The target is the ribonuclease P protein component from Candidatus Moranbacteria.

Target sequence: MLPRKNRLLLLKDFEEIRRAGYFFSSGYIALKTKKNTGQASRFGFSIGIKFSSKAVERNRLKRQLREIIRKNINKIKTGQDTVIFVNKTKEKEFSSEKLETDLFSALKKARLIISIK

Starting binder sequence: SEKEKRARELLNLIEIIEKKDFSEKEILKKIKKIAKKFSEKELVKQLLLFIFDGDLDKKMVKLFVKVLPKKDYKKKVEKAYKTGDIFEILENQ

Backbone model:
């Protein structure tokens, strides 16, 4: 489960990211991100009926992505608000390995990965 | 803030309900008690966010809808669960 400090809490925060966030995409995963005024990076999801008409499939994907972020939060830069999307696809279920690869590739494009030499 | 404290309390209740095998009557009683801490509008906004974050399954959405007095709010919460897209909801604000 992703800690409360790393969750977008208010609808206004989602709207601000939609309006002013920068877009990055890799494989199945896209995101919009912008700097926030706090210290912790916060994440939310916009994975809707265009991905799947079945709520159980949408929520499973969100839970997989949330767990990936939770396990790796120390590798992600702080101070950013990010909304995660899924790119158009026929696939409804994904391995956690593929999701992790795509999410971190998108985060790397956004320069949100802490560099380790 | 007090809004964040109430949101955290609500999330904690949802997690407890998911971990324990409560009857529907017990869950409704708990939901009614915590709902009194919110205006109906504030509760709906928080439920929409939790739905979009995947914190509520179909059973929990139905139970929260039962405690909302206004039909329009019931419909908004149910639509949010069905679509799962927070940006569509924001465009109607």
């Amino acid at each position: 489960m992703l800690p409360r400090k790393n969750r977008l809490l208010l609808l206004k925060d989602f709207e601000e990211i939609r309006r002013a966030g920068y877009f990055f995409s890799s494989g199945y995963i896209a995101l919009k991100t912008k700097k926030n005024t706090g210290q912790a990076s916060r994440f939310g999801f916009s994975i809707g009926i265009k991905f799947s008409s079945k709520a159980v499939e949408r929520n499973r994907l969100k839970r997989q992505l949330r767990e990936i972020i939770r396990k790796n939060i120390n590798k992600i830069k702080t101070g950013q608000d990010t909304v995660i999307f899924v790119n158009k696809t026929k696939e409804k279920e994904f391995s956690s390995e593929k999701l992790e690869t795509d999410l971190f590739s998108a985060l790397k494009k956004a320069r949100l990965i802490i560099s380790i030499k | 803030s007090e809004k964040e404290k109430r949101a955290r309390e609500l999330l904690n209740l949802i997690e407890i309900i998911e971990k324990k095998d409560f009857s529907e009557k017990e869950i409704l009683k708990k939901i009614k008690k915590i709902a009194k801490k919110f205006s109906e509008k504030e509760l709906v906004k928080q439920l929409l966010l939790f739905i979009f974050d995947g914190d509520l399954d179909k059973k929990m959405v139905k139970l929260f809808v039962k405690v909302l007095p206004k039909k329009d709010y019931k419909k908004k919460v149910e639509k949010a669960y069905k679509t799962g897209d927070i940006f569509e909801i924001l465009e109607n604000q």

All structures and binding effects here are computed, not measured, and may be mistaken.

Would ordering D55N, a mutation in a binder loop, give me a better binder than the starting design?

Result: No, the prediction is an equivalent binder. D55 forms a salt bridge with target R7, whereas the neutral asparagine only grazes it. Binder E15 also loses contact with target M1. The bridge appears dispensable, and the starting design remains the incumbent, the best so far.

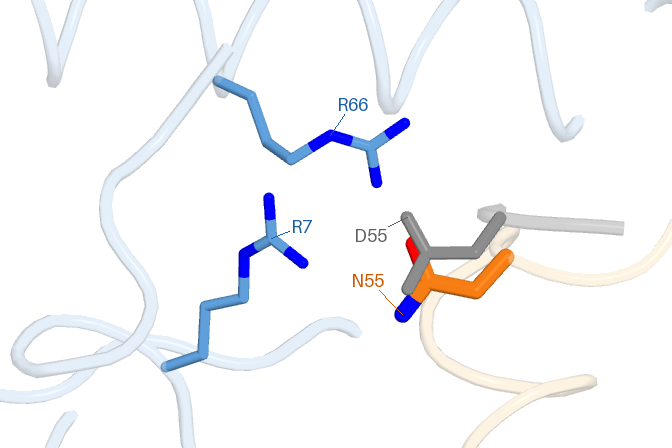
D55N near target R7 and R66, with the old side chain gray, the new one orange and target residues blue. Only one of the repeated predictions is pictured each time, with dashes for its possible hydrogen bonds; the description keeps to bonds found in a majority of the models.

True or false: the D55S mutant would outperform the incumbent in binding the target.

Result: False, the two are predicted to tie. Serine replaces the salt bridge with a hydrogen bond to target R7. Elsewhere, binder E4 gains packing on target L10, while binder K82 and F87 lose contacts. Again, this loop position seems to manage without a charge.

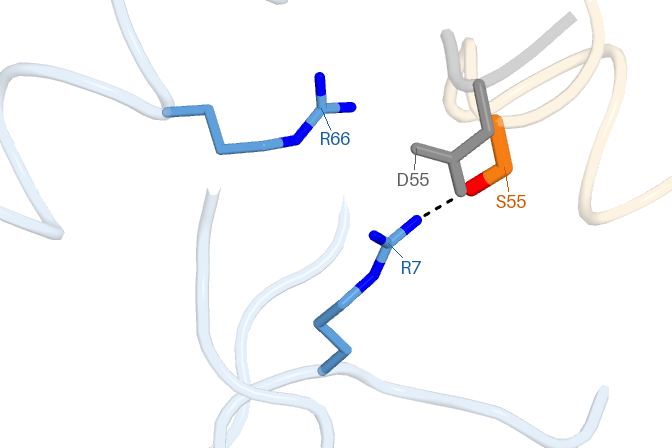
D55S beside target R7 and R66.

If the binder carried F87L, in helix 6, would its binding get stronger?

Result: No, predicted binding stays about the same. The phenylalanine ring lies against target F14, R18, S46, V83 and F85, while the smaller leucine just brushes R18. Binder F52 picks up target I47, but the contacts do not readily explain why losing so much packing costs so little.

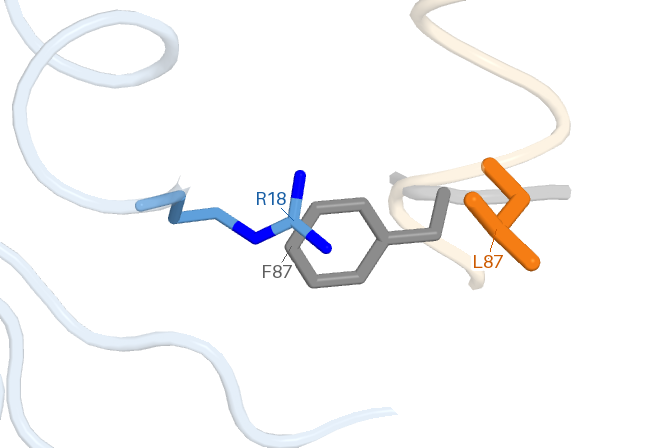
F87L near target R18, with the old binder overlaid on the new pose.

Is the K45E mutant, altered in helix 3, a stronger or weaker binder than the incumbent?

Result: Stronger, by prediction, so K45E is carried forward. Lysine packs against target L11, which glutamate hardly reaches, and a salt bridge appears between binder E88 and target K50. The target is rich in lysine and arginine, so exchanging a positive charge for a negative one plausibly improves the overall attraction.

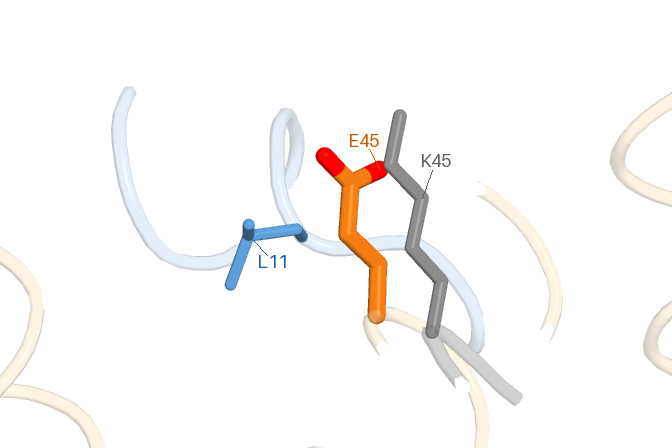
K45E beside target L11.

Say whether R8A, in helix 1, hurts or helps binding.

Result: Neither, in the prediction. Arginine rests on target L9, and alanine rests on target R4 instead. The long side chain seems unnecessary, and removing a positive charge is evidently not enough to help at every position.

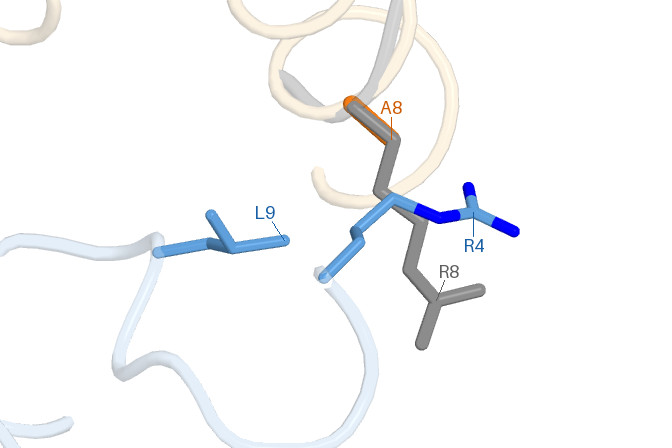
R8A with target R4 and L9.

Would ordering A7E, also in helix 1, give me a better binder than I have now?

Result: No, it is expected to be worse. Alanine sits lightly against target L9 and L10, while glutamate finds no lasting partner. Binder E4 loses its salt bridge to target R42, and binder R8 and N12 lose their packing on target L9 and R4. A larger, charged group beside these leucines probably disturbs how the helix sits.

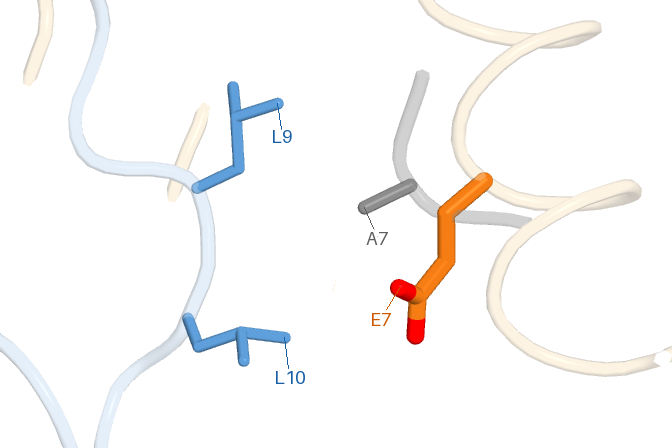
A7E near target L9 and L10.

True or false: the Y81I mutant, altered in helix 5, would outperform the incumbent.

Result: False, it is predicted to underperform. Tyrosine packs on target A55 and makes a backbone hydrogen bond to target R58. Isoleucine keeps only a faint contact with R58, and neighboring binder K82 loses its own backbone bond to that arginine. The ring may help hold this stretch of backbone in place.

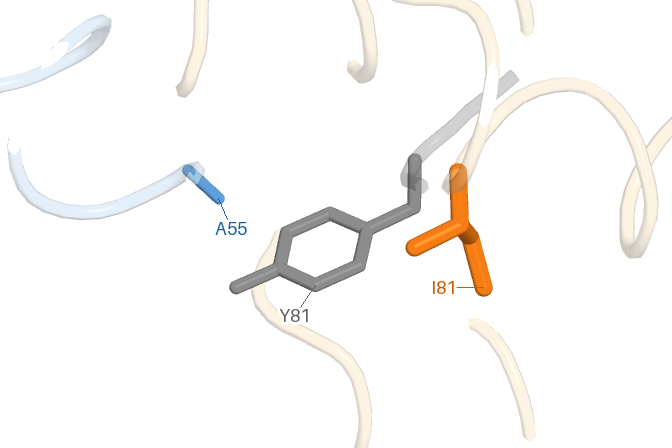
Y81I beside target A55.

If the binder carried K3R, near the start of helix 1, would its binding get stronger?

Result: No, computed binding stays about level. Lysine lies against target L10, and arginine, which keeps the charge and flexibility, only skims it. The bridge from binder E88 to target K50 disappears without evident cost.

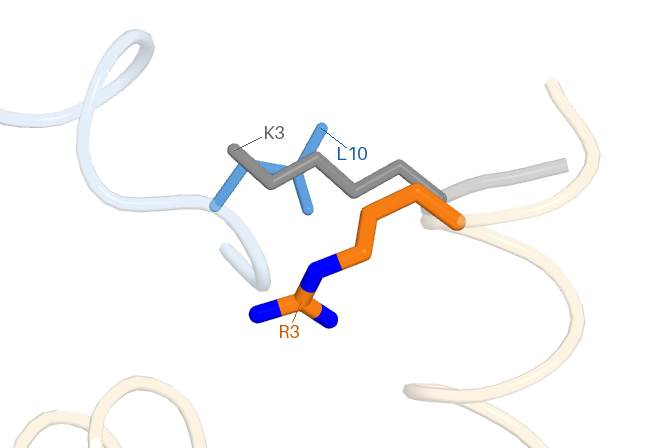
K3R beside target L10.

Is the K82Q mutant, altered in helix 5, a stronger or weaker binder than the incumbent?

Result: Neither, it is predicted to be on par. Both residues hydrogen-bond to target R58 through the backbone, which would explain why the side chain can change. Binder F87 meanwhile trades packing on target F85 for a backbone bond to target S46.

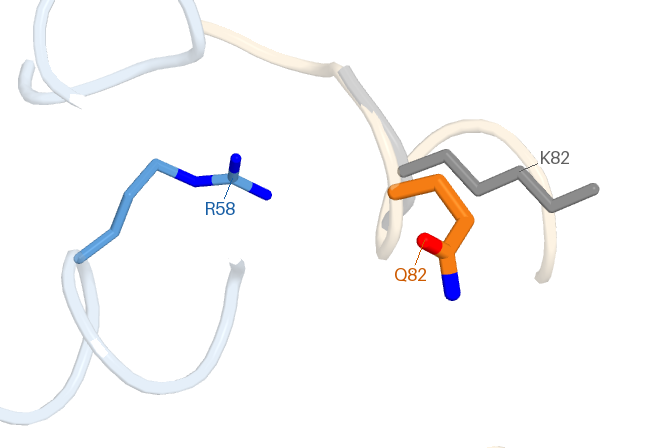
K82Q beside target R58.

Say whether D53F, in helix 3, hurts or helps binding.

Result: Neither, as modelled. Aspartate forms a salt bridge with target R7 and a hydrogen bond to the backbone of target F45. Phenylalanine instead packs against target L2, R7, G44, F45 and R66, and the position keeps its backbone bond to R66. The added packing seems to offset the lost polar contacts.

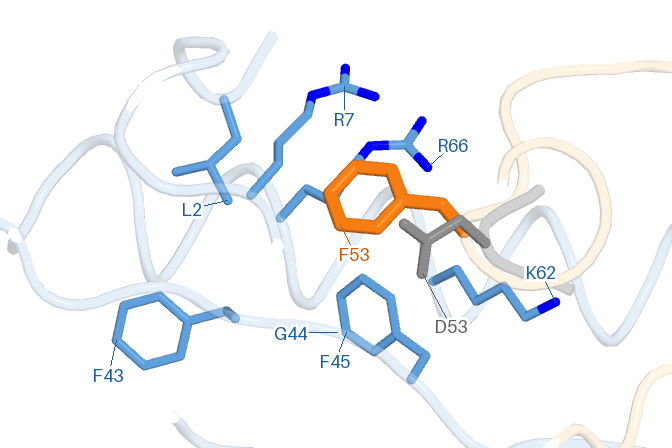
D53F among target L2, R7, F43, G44, F45, K62 and R66.

Would ordering L11N, in helix 1, give me a better binder than I have now?

Result: No, the prediction is a worse binder. Leucine packs against target R4 and R7, while asparagine hydrogen-bonds to R7. The bridge from binder E4 to target R42 goes, as does the bond from binder D53 to target F45. Arginine has a nonpolar stem as well as a charged tip, and covering those stems may be worth more here than a hydrogen bond.

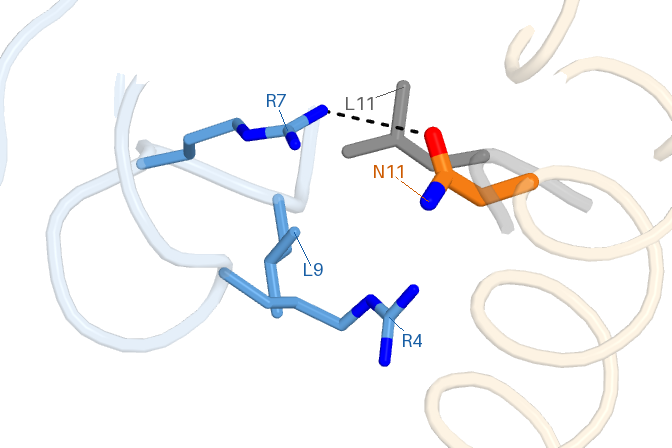
L11N with target R4, R7 and L9.

True or false: the K3F mutant, altered in helix 1, would outperform the incumbent.

Result: False, it is expected to underperform. Phenylalanine packs on target L10 just as lysine does, so the contacts do not explain the drop. Since arginine is tolerated, this position near the chain's end may prefer a flexible, polar residue.

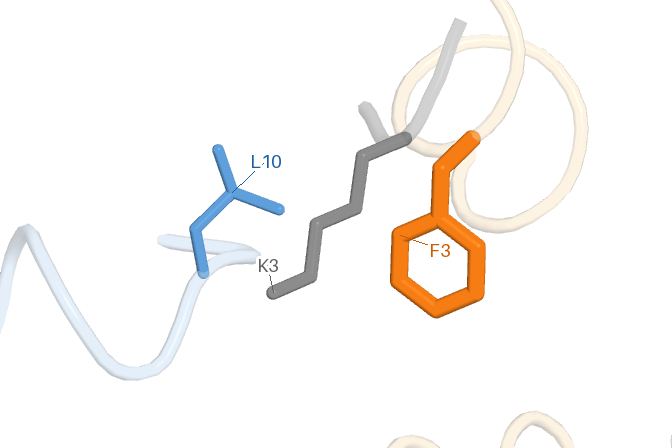
K3F beside target L10.

If the binder carried F87W, in helix 6, would its binding get stronger?

Result: No, it is predicted to weaken. Tryptophan retains the packing on target R18, S46, V83 and F85 and reaches target K32, but gives up target F14 and I17. The larger ring may fit this patch less well, although lost contacts alone cannot be the reason, since leucine loses more and ties.

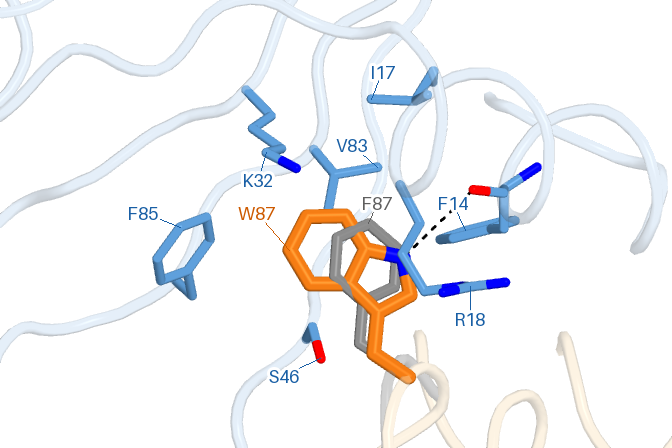
F87W among target F14, I17, R18, K32, S46, V83 and F85.

Is the F87P mutant a stronger or weaker binder than the incumbent?

Result: Neither, the prediction puts them about level. Proline gives up the ring's packing and scarcely reaches target R18. Binder D85 also loses its hydrogen bond to target S46, and binder L90 leaves target F14. Proline can be accommodated near the start of a helix, but the contacts leave this tie unexplained.

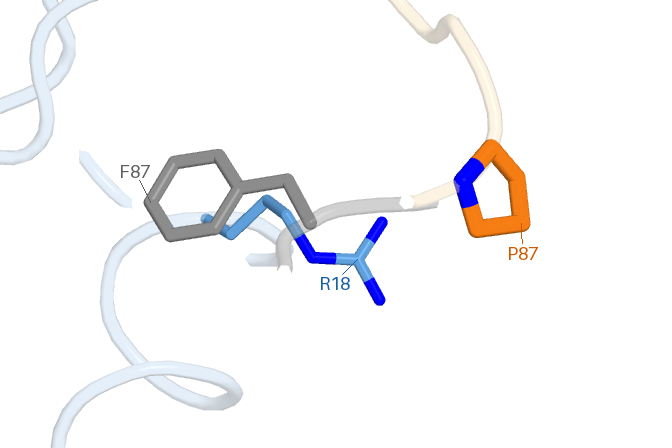
F87P near target R18, with the old binder overlaid on the new pose.

Say whether F52G, in helix 3, hurts or helps binding.

Result: It helps, by prediction, and joins K45E in the incumbent. Both residues make a backbone hydrogen bond to target K62, which needs no ring. Binder E4 gains packing on target L10 but approaches the like-charged target D13, while binder D85 loses its packing on target G48 and binder E88 its bridge to target K50. Less bulk may let the binder settle better, though these contacts show no clear cause.

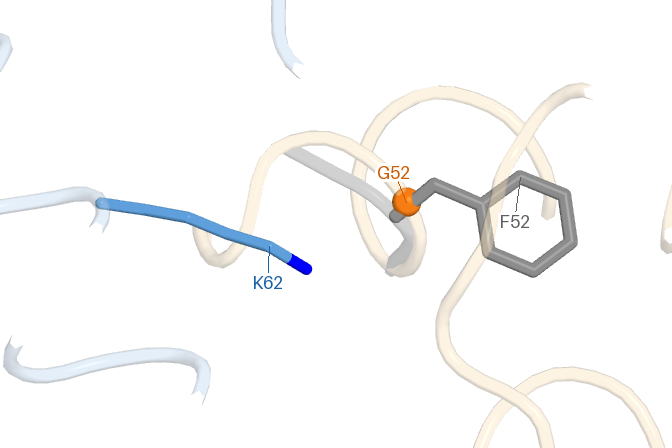
F52G beside target K62.

Would ordering F87V, in helix 6, give me a better binder than I have now?

Result: No, it is computed to be worse. Valine packs on target R18 but misses target F14, S46, V83 and F85, and binder I86 also loses S46. Leucine and proline tie with as little contact, albeit in earlier incumbents, so lost packing is an incomplete explanation.

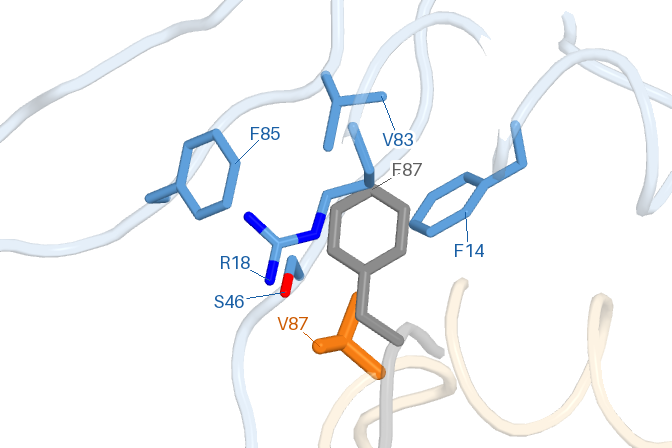
F87V with target F14, R18, S46, V83 and F85.

True or false: the E91D mutant, altered in helix 6, would outperform the incumbent.

Result: True, it is predicted to outperform it, and E91D is carried forward. Both acids form a salt bridge with target R18, while binder I86 loses contact with target L11. The shorter aspartate may hold the bridge with less flexibility to give up, but the contacts alone do not establish why it gains.

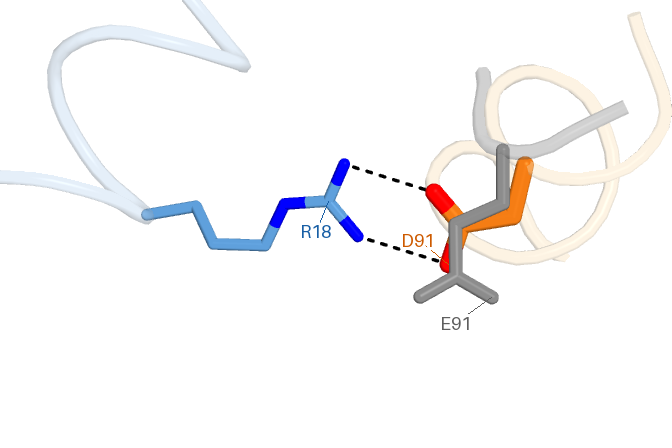
E91D beside target R18.

If the binder carried D85F, in the loop before helix 6, would its binding get stronger?

Result: No, it is predicted to weaken greatly. Aspartate packs on target S46 and hydrogen-bonds both to it and to the backbone of target I47. Phenylalanine can make neither bond and rests on target G48 instead. Binder G84 loses its backbone bond to target K62, and binder L49 and I86 lose packing on target L11 and S46. The aspartate likely anchors this loop and its surroundings.

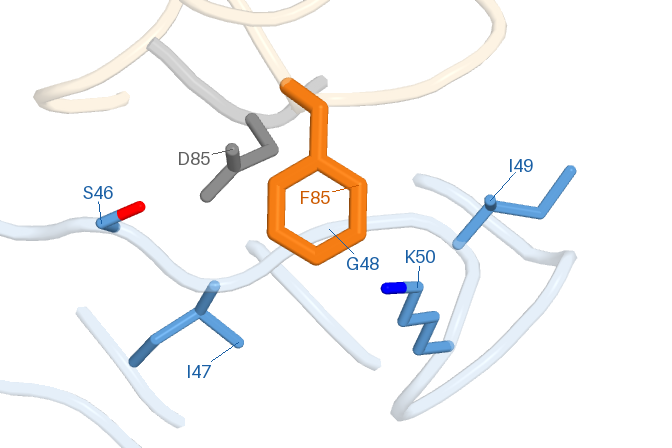
D85F along target S46, I47, G48, I49 and K50.

The best design overall carries K45E, F52G and E91D. It is predicted to bind far better than the starting design, and its modelled interface is a confident one.

Final binder sequence: SEKEKRARELLNLIEIIEKKDFSEKEILKKIKKIAKKFSEKELVEQLLLFIGDGDLDKKMVKLFVKVLPKKDYKKKVEKAYKTGDIFEILDNQ

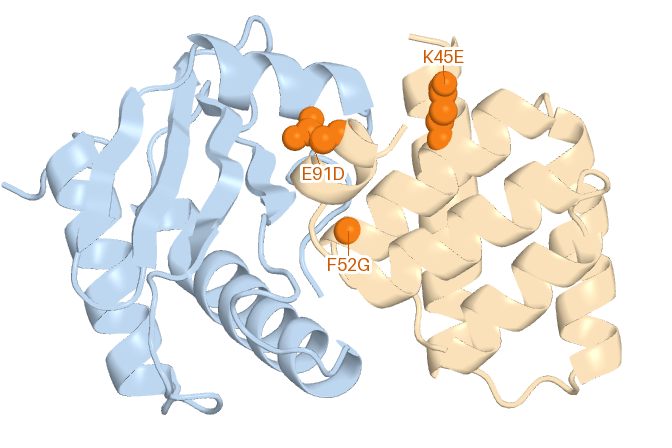
The final complex, with the target pale blue, the binder pale orange and the side chains that differ from the start as orange spheres.

Against this positively charged target, the predictions favor well-placed acids on the binder: aspartate at 85 to hydrogen-bond with target S46 and I47, aspartate at 91 facing target R18, and glutamate at 45. They also favor leucine at binder 11 against target R4 and R7, tyrosine at 81 beside target A55 and R58, and small residues at 7 and 52. Binder L49, I86 and L90 cover the nonpolar surface around target L11 and F14, though no mutant tests them. Binder F87 packs broadly and no tested replacement beats it, yet leucine and proline match it.

Binder positions 8, 53, 55 and 82 tolerate the substitutions tried, so a salt bridge in the model is not necessarily essential. The predictions argue most strongly against phenylalanine at binder 85, and also against phenylalanine at 3, glutamate at 7, asparagine at 11, isoleucine at 81, and tryptophan or valine at 87.